Designing a minibinder against zebrafish N-alpha-acetyltransferase 50

The target is N-alpha-acetyltransferase 50 from Danio rerio: MKGRIELGDVTPHNIKQLKRLNQVIFPVSYNDKFYKDVLEVGELAKLAYFNDIAVGAVCCRVDHSQNQKRLYIMTLGCLAPYRRLGIGTKMLNHVLNICEKDGTFDNIYLHVQISNESAIDFYQKFGFEIIETKKNYYKRIEPADAHVLQKSLRSPCAPPAGELQKAD

The starting design is a minibinder of 75 residues: QNIYLARGELIMLEIFMNQEKMSLDEFRSLVKRAKYYFKRAGEFALHRQKFLNFIKENDVSEEKIAILKSILNSQ

A model of the two together, with the target as the first chain:
Amino acid sequence: MKGRIELGDVTPHNIKQLKRLNQVIFPVSYNDKFYKDVLEVGELAKLAYFNDIAVGAVCCRVDHSQNQKRLYIMTLGCLAPYRRLGIGTKMLNHVLNICEKDGTFDNIYLHVQISNESAIDFYQKFGFEIIETKKNYYKRIEPADAHVLQKSLRSPCAPPAGELQKAD
Amino acid sequence: QNIYLARGELIMLEIFMNQEKMSLDEFRSLVKRAKYYFKRAGEFALHRQKFLNFIKENDVSEEKIAILKSILNSQ
């Protein structure tokens, strides 16, 4: 299947379409506050289009926890017919590029059901690692446990300006 | 297989986007077809819950709610 993949802004005029996509793609419900917040995160929320048809979406938020600035991926996915066409990669690269240009994020992270092997494999290919497994994270689906996948955005080998002692 | 899942999701999206404009017969037909495909994909329990979440969160007529629950709870 050939086609053009484009990311577009989330607006009050298309937020209902994003909600319908999320309702089909994900097994958990997101409340009205989620969609109000999505309208306020700018480039951290996008619709994904395949040949001008909205087929997926990404929604993120900034998280200031663990004494860190972190990007939290709340949702990232597309409809089953449009998987394996690079749409997920384009959405994830968009978010990673935002973090790179900003330069102040310590890491990016998300939760994935422990059974979701394809999602785990996808994120691991981008350098995400399982850093924790939370028991009973999901309330209405089985398995209820989630992995926390995290990608460090600070290279352990790259010298930050004027910070690391020279050990070797 | 993946083709059954793909077909089911497209029908589900059609229902979620357009159910207000559907007749009761059109709605019933599409729900039955989506159920068939999700059962063939081995994922009906998950997608059944998505339908139930949808009717809880949206303005769906009582007649369409009854049709949906009847189909989702049969066999």
């Amino acid at each position: 299947m050939k086609g053009r993949i484009e990311l577009g802004d989330v607006t009050p005029h298309n937020i209902k379409q994003l909600k319908r996509l999320n309702q089909v793609i994900f097994p958990v419900s997101y409340n009205d506050k989620f969609y109000k917040d999505v309208l306020e995160v700018g480039e951290l929320a996008k619709l994904a289009y395949f040949n001008d048809i909205a087929v997926g979406a990404v929604c993120c938020r900034v998280d200031h926890s663990q004494n860190q600035k972190r990007l939290y991926i709340m949702t990232l996915g597309c409809l089953a017919p449009y998987r394996r066409l690079g749409i997920g990669t384009k959405m994830l690269n968009h978010v990673l590029n935002i973090c790179e240009k900003d330069g102040t994020f310590d890491n990016i992270y998300l939760h994935v059901q422990i059974s979701n092997e394809s999602a785990i494999d996808f994120y691991q290919k981008f350098g995400f690692e399982i850093i924790e497994t939370k028991k009973n994270y999901y309330k209405r689906i089985e398995p209820a446990d989630a992995h926390v996948l995290q990608k460090s955005l600070r290279s352990p080998c790259a010298p930050p300006a004027g910070e690391l002692q020279k050990a070797d | 297989q993946n083709i059954y899942l793909a077909r089911g999701e497209l029908i589900m999206l059609e229902i979620f986007m357009n159910q207000e404009k559907m007749s009761l017969d059109e709605f019933r037909s599409l729900v039955k077809r989506a159920k068939y495909y999700f059962k063939r994909a081995g994922e009906f329990a998950l997608h059944r819950q998505k339908f139930l979440n949808f009717i809880k969160e949206n303005d769906v007529s009582e007649e369409k709610i009854a049709i949906l629950k009847s189909i989702l709870n049969s066999q």

The site on the target centers on a helical stretch from Lys19 to Ile25 and the following loop, Phe26 to Tyr30. Other loops contribute Ala80, Pro81, Arg83, Arg140 and Ile141. Helix 1 of the binder lies against the target helix and the Ala80 loop, while helix 3 runs past target Pro27 and Ser29.

All structures and binding outcomes here come from computation, with nothing measured. Each trial mutates the parent sequence, meaning the best design so far.

Trial 1. The mutations are E9K, E20L, L46H and N53L. Binder Glu9 touches target Val24 and Ala80, hydrogen-bonds to the Ala80 backbone and forms a salt bridge with Arg83. Binder Leu46 rests on target Pro27, Asn53 grazes Pro27 and Ser29, and Glu20 has no steady partner. Should these mutations be made, recognition of the target is predicted to deteriorate sharply, so the parent stays. The variant cannot be placed reliably on the target. Lys9 may be repelled by target Arg83, although its effect is not isolated.

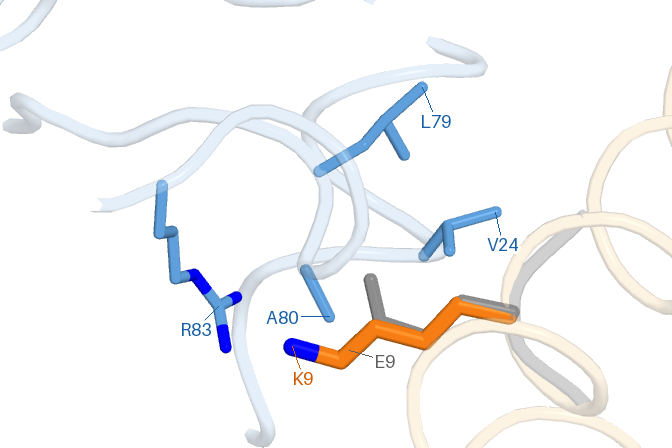
E9K is overlaid on the parent's pose, with the old side chain gray, the new one orange, and target Val24, Leu79, Ala80 and Arg83 blue. Dashes in these pictures mark polar contacts in a single prediction; a bond that most other predictions lack is treated as absent in the text.

Trial 2. L5S, M12W, F16S and M17V all fall in helix 1. Binder Leu5 touches target Ala80, Met12 touches Val24, and Met17 touches Arg20. Binder Phe16 covers target Gln23 and Val24 and hydrogen-bonds through its backbone to Arg20. With these mutations tried, modelled binding drops steeply, and they are discarded. No dependable bound structure emerges. Serine probably leaves the target surface uncovered, and tryptophan may crowd it.

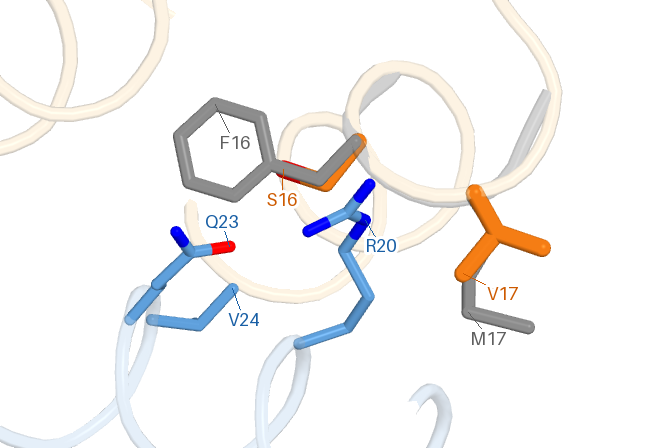
F16S and M17V are overlaid on the parent's pose beside target Arg20, Gln23 and Val24.

Trial 3. A6L, E9D, L13Q and F16D come together. Binder Ala6 touches target Pro81, Glu9 pairs with Arg83, Leu13 lies against Arg20, Leu21 and Val24, and Phe16 covers Gln23 and Val24. Predicted binding under these mutations is severely impaired, and the parent is retained. The variant's placement is uncertain. Polar groups around the nonpolar target Val24 are a plausible cause, since burying them strips away their water, but the other mutations may contribute.

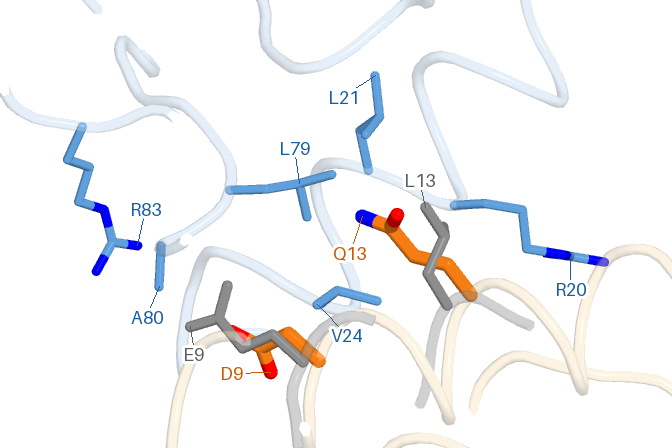
L13Q and E9D are overlaid on the parent's pose near target Arg20, Leu21, Val24, Ala80 and Arg83.

Trial 4. A6E replaces the small helix 1 residue that touches target Pro81. The mutation is predicted to be affinity-enhancing and enters the parent sequence. Glu6 touches target Ala80 as well as Pro81 and forms a salt bridge with Arg84. Elsewhere, binder Met17 gains contact with target Gln17, and binder Lys50 loses contact with target Pro27. A longer, acidic side chain likely helps here by reaching a basic neighbor.

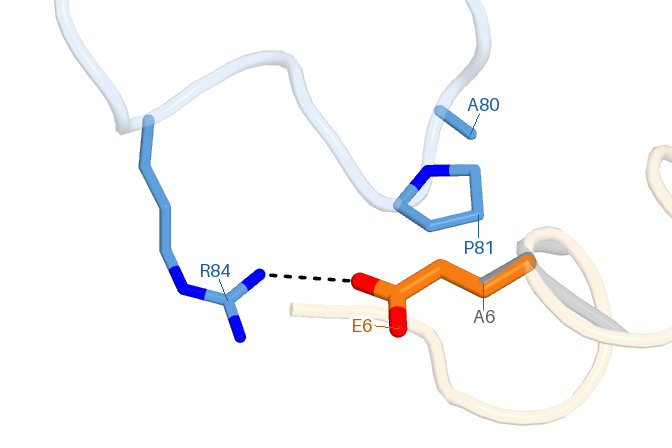
A6E is shown with target Ala80, Pro81 and Arg84.

Trial 5. The mutations are M17E, Q19A, L46I and K56E. Binder Met17 touches target Gln17 and Arg20, Gln19 has no steady partner, Leu46 rests on Pro27, and Lys56 sits near the like charge of Arg140. Set against the parent, the variant comes out ahead in computed affinity, and all four mutations are carried forward. Glu56 forms a salt bridge with target Arg140, while Glu17 stays against Arg20 and Ile46 against Pro27. Binder Gln49 now reaches target Arg140 and Ile141, and Lys50 bonds to the target's Ile25 backbone, although binder Leu13 and Phe54 lose target Leu21 and Arg20, respectively. Turning repulsion into attraction at position 56 is a reasonable explanation, but this trial cannot apportion credit.

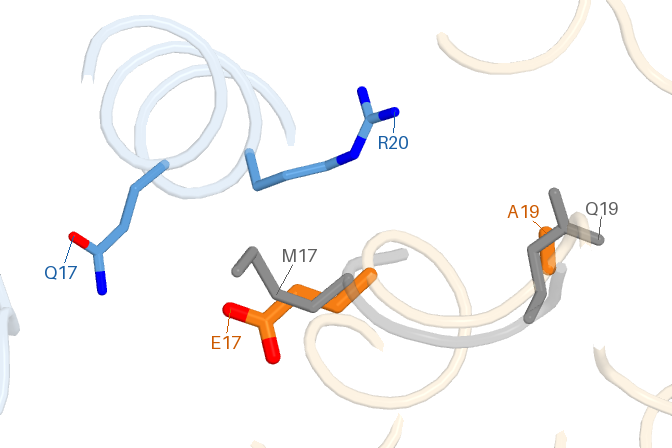
M17E and Q19A are shown with target Gln17 and Arg20.

Trial 6. E56Y replaces the helix 3 glutamate paired with target Arg140. Should it be made, recognition is expected to deteriorate greatly, so Glu56 stays. Tyr56 finds no lasting contact, and binder Asn53 slips off target Ser29. This single mutation suggests that the salt bridge matters and that a neutral aromatic ring cannot stand in for it.

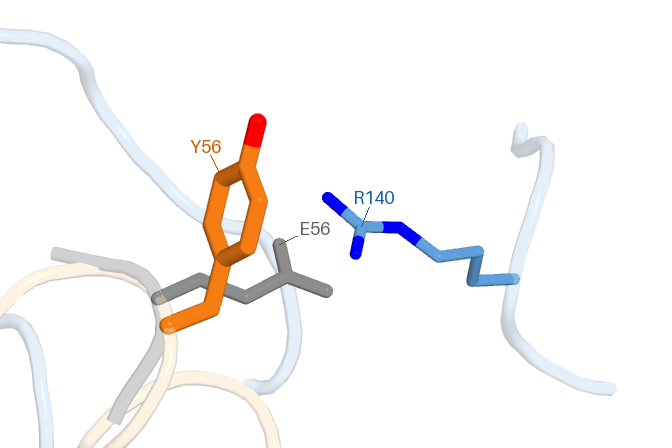
E56Y is shown with target Arg140.

Trial 7. E6A restores the original alanine. In the current parent, Glu6 touches target Ala80 and Pro81 but no longer shows the Arg84 salt bridge. With the reversion tried, modelled binding holds roughly steady, and the parent keeps Glu6. Ala6 touches the same residues, while binder Asn53 trades packing against target Ser29 for a hydrogen bond. The advantage of glutamate apparently depends on the surrounding sequence.

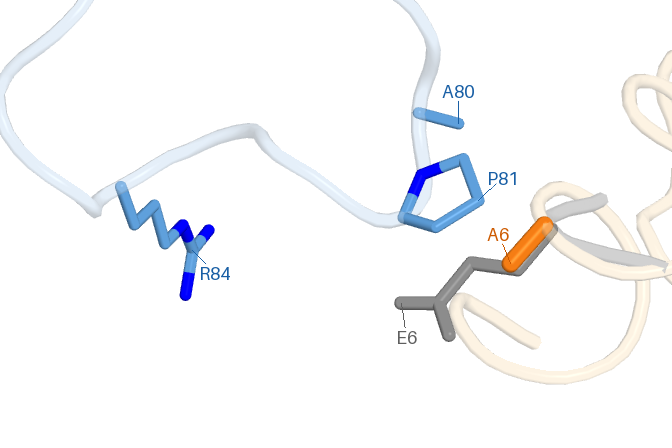
E6A is shown with target Ala80, Pro81 and Arg84.

Trial 8. The mutations are F16E, E17A, K50F and N58K. Binder Phe16 covers target Gln23 and Val24, Glu17 touches Arg20, and the loop residue Asn58 hydrogen-bonds to Arg20. Lys50, in helix 3, bonds to the target backbone at Val24 and Ile25 and lies along Val24, Phe26 and Pro27. Predicted binding is badly impaired, and the parent stands. With no trustworthy bound arrangement, the causes are conjectural: a phenylalanine side chain cannot donate lysine's hydrogen bonds, Glu16 gives up aromatic packing, and Lys58 may repel target Arg20.

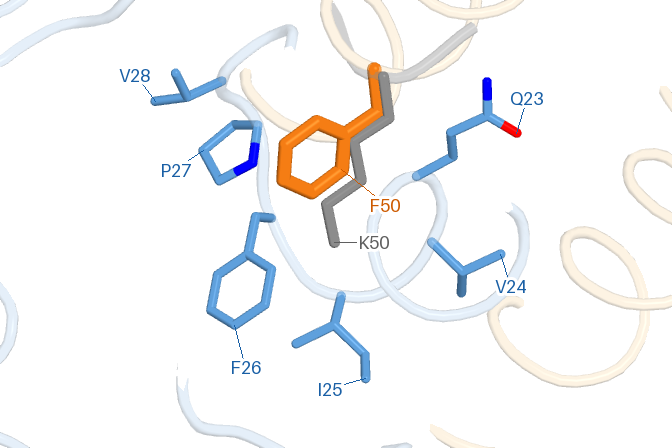
K50F is overlaid on the parent's pose beside target residues Gln23 to Val28.

Trial 9. M12I, L13I, F16L and F54Y alter residues facing the target helix. Binder Met12, Leu13 and Phe16 converge on target Val24, while Phe54 only brushes target Arg20 and Gln23. Set against the parent, the variant comes out far behind in predicted affinity and is dropped. It has no well-defined position on the target. Each substitution is chemically conservative, so side-chain shape may matter here as well as hydrophobicity, though no single mutation can be blamed.

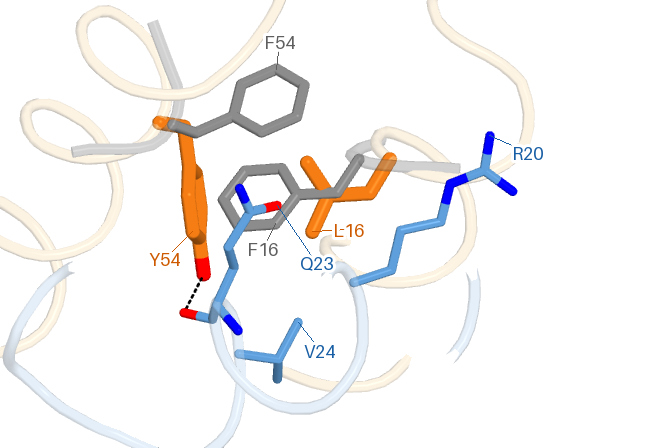
F54Y and F16L are shown with target Arg20, Gln23 and Val24.

Trial 10. The mutations are E17I, Q49Y, K50E and E56Q. Binder Glu17 touches target Arg20, Gln49 touches Arg140 and Ile141, Lys50 bonds to the Val24 and Ile25 backbone, and Glu56 pairs with Arg140. The set is predicted to be strongly affinity-reducing and is not kept. The new contacts cannot be assigned reliably. Glu50 would likely face backbone oxygens to which it cannot donate a hydrogen bond, and Gln56 lacks the charge for a salt bridge.

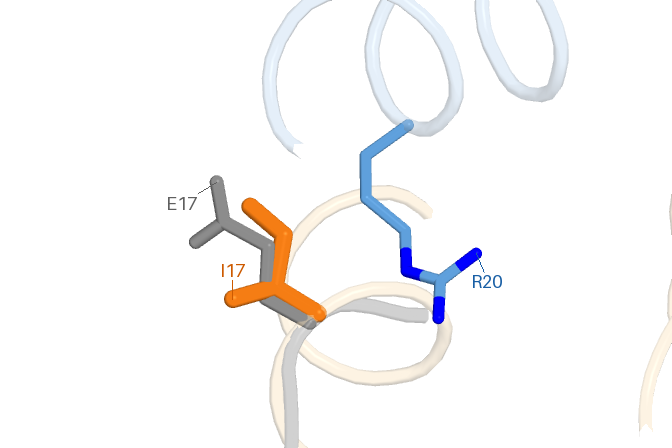
E17I is overlaid on the parent's pose beside target Arg20.

Trial 11. E9D shortens the helix 1 acid that engages target Val24, Ala80 and Arg83. Should it be made, recognition is expected to continue essentially unaltered, and the parent keeps Glu9. Asp9 preserves the packing, the backbone hydrogen bond and the salt bridge. Either acid seems to serve, which suggests that the loss in trial 3 involves its other mutations.

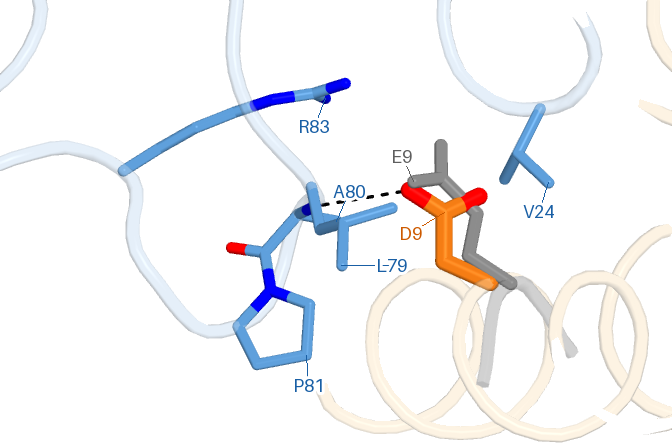
E9D is shown with target Val24, Leu79, Ala80, Pro81 and Arg83.

Trial 12. E6L replaces the glutamate lying against target Ala80 and Pro81. With leucine tried, modelled binding drops sharply, and Glu6 remains. Leu6 touches the same residues, while binder Leu13 loses contact with target Arg20. These contacts do not explain so large a loss. Because alanine is tolerated, leucine's branched bulk is a likelier cause than the missing charge.

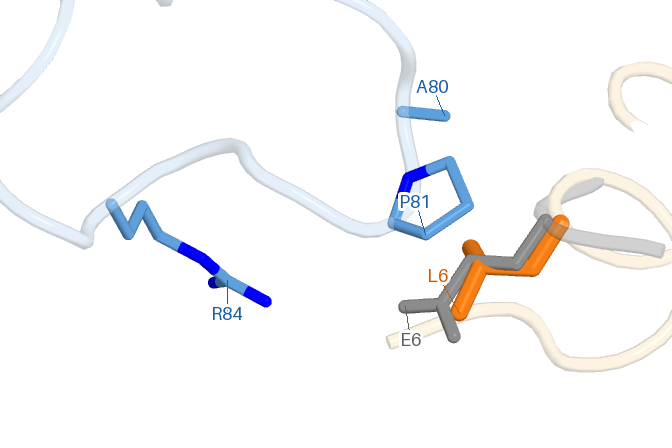
E6L is shown with target Ala80, Pro81 and Arg84.

Trial 13. E9I and M12F change neighbors of target Val24, of which Glu9 also bonds to target Ala80 and Arg83. Predicted binding under this pair is heavily impaired, and the parent is unchanged. No convincing complex is obtained. Isoleucine cannot make the polar bonds shared by glutamate and aspartate, and Phe12 may be too bulky; either could be responsible.

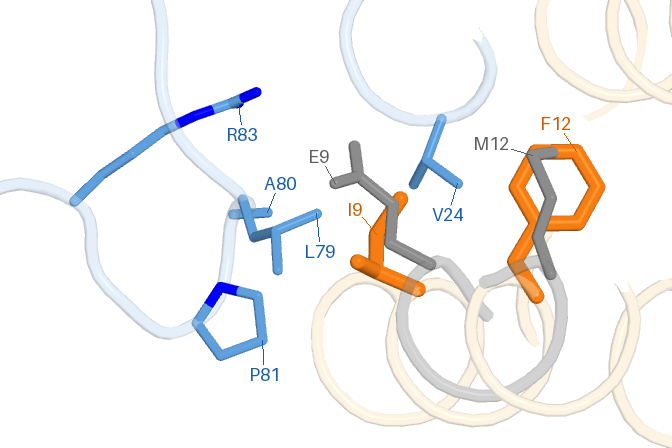
E9I and M12F are shown with target Val24, Leu79, Ala80, Pro81 and Arg83.

Trial 14. The mutations are A45P and N58E. Binder Ala45, in helix 3, has no steady target contact, and Asn58 hydrogen-bonds to target Arg20. The pair is predicted to be affinity-enhancing, and both join the parent sequence. Glu58 forms salt bridges with target Lys19 and Arg20 and a hydrogen bond with Gln23, against which binder Phe54 now settles. Charge pairing probably explains the gain, although Pro45, still without a partner, could act through the binder's fold.

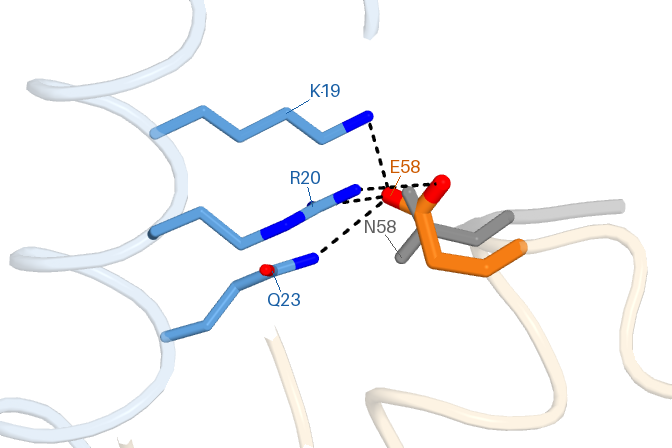
N58E is shown with target Lys19, Arg20 and Gln23.

Trial 15. E6L is combined with I46N. Binder Glu6 touches target Ala80 and Pro81, and Ile46 rests on target Pro27. Set against the parent, the variant comes out far behind in computed affinity and is rejected. Leu6 keeps the old contacts, Asn46 merely skims target Pro27, Gln113, Ile141 and Glu142, and binder Phe54 loses target Gln23. Weaker nonpolar packing at position 46 may contribute, but E6L alone causes a large predicted loss in trial 12.

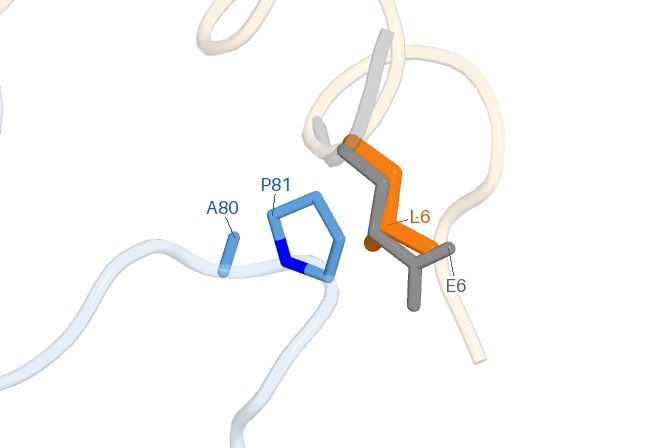
E6L is shown with target Ala80 and Pro81.

The best design overall is the variant from trial 14: QNIYLERGELIMLEIFENAEKMSLDEFRSLVKRAKYYFKRAGEFPIHRQKFLNFIEEEDVSEEKIAILKSILNSQ

It carries A6E, M17E, Q19A, A45P, L46I, K56E and N58E. Its interface is modelled with confidence, and it is predicted to bind far better than the starting design.

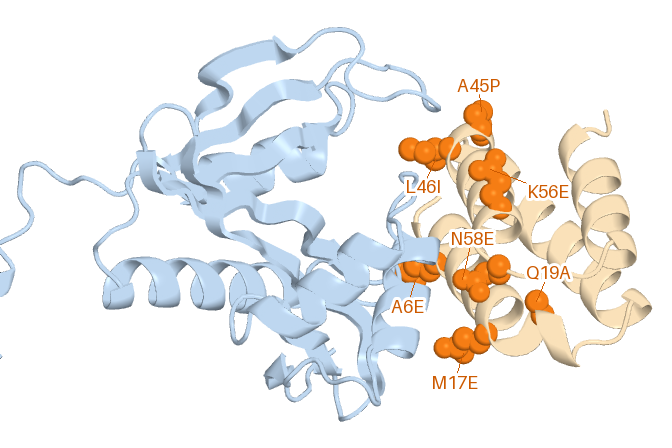
The final complex is shown with the target pale blue, the binder pale orange and the side chains that differ from the start as orange spheres.

Against this target, the predictions favor a closely fitted nonpolar center bordered by acids. Binder Met12, Leu13 and Phe16 surround target Val24, leucine or isoleucine at position 46 meets target Pro27, and Lys50 bonds to the target backbone. Around them, glutamate or aspartate at binder position 9 pairs with target Arg83, Glu56 with Arg140, and Glu58 with Lys19 and Arg20. Binder position 6 accepts glutamate or alanine.

The clearest substitutions to avoid are leucine at position 6 and tyrosine at position 56, each tested alone. On the less direct evidence of combined mutations, the predictions also disfavor removing the acid at position 9, replacing Lys50, and reshaping or adding polarity to the cluster around target Val24.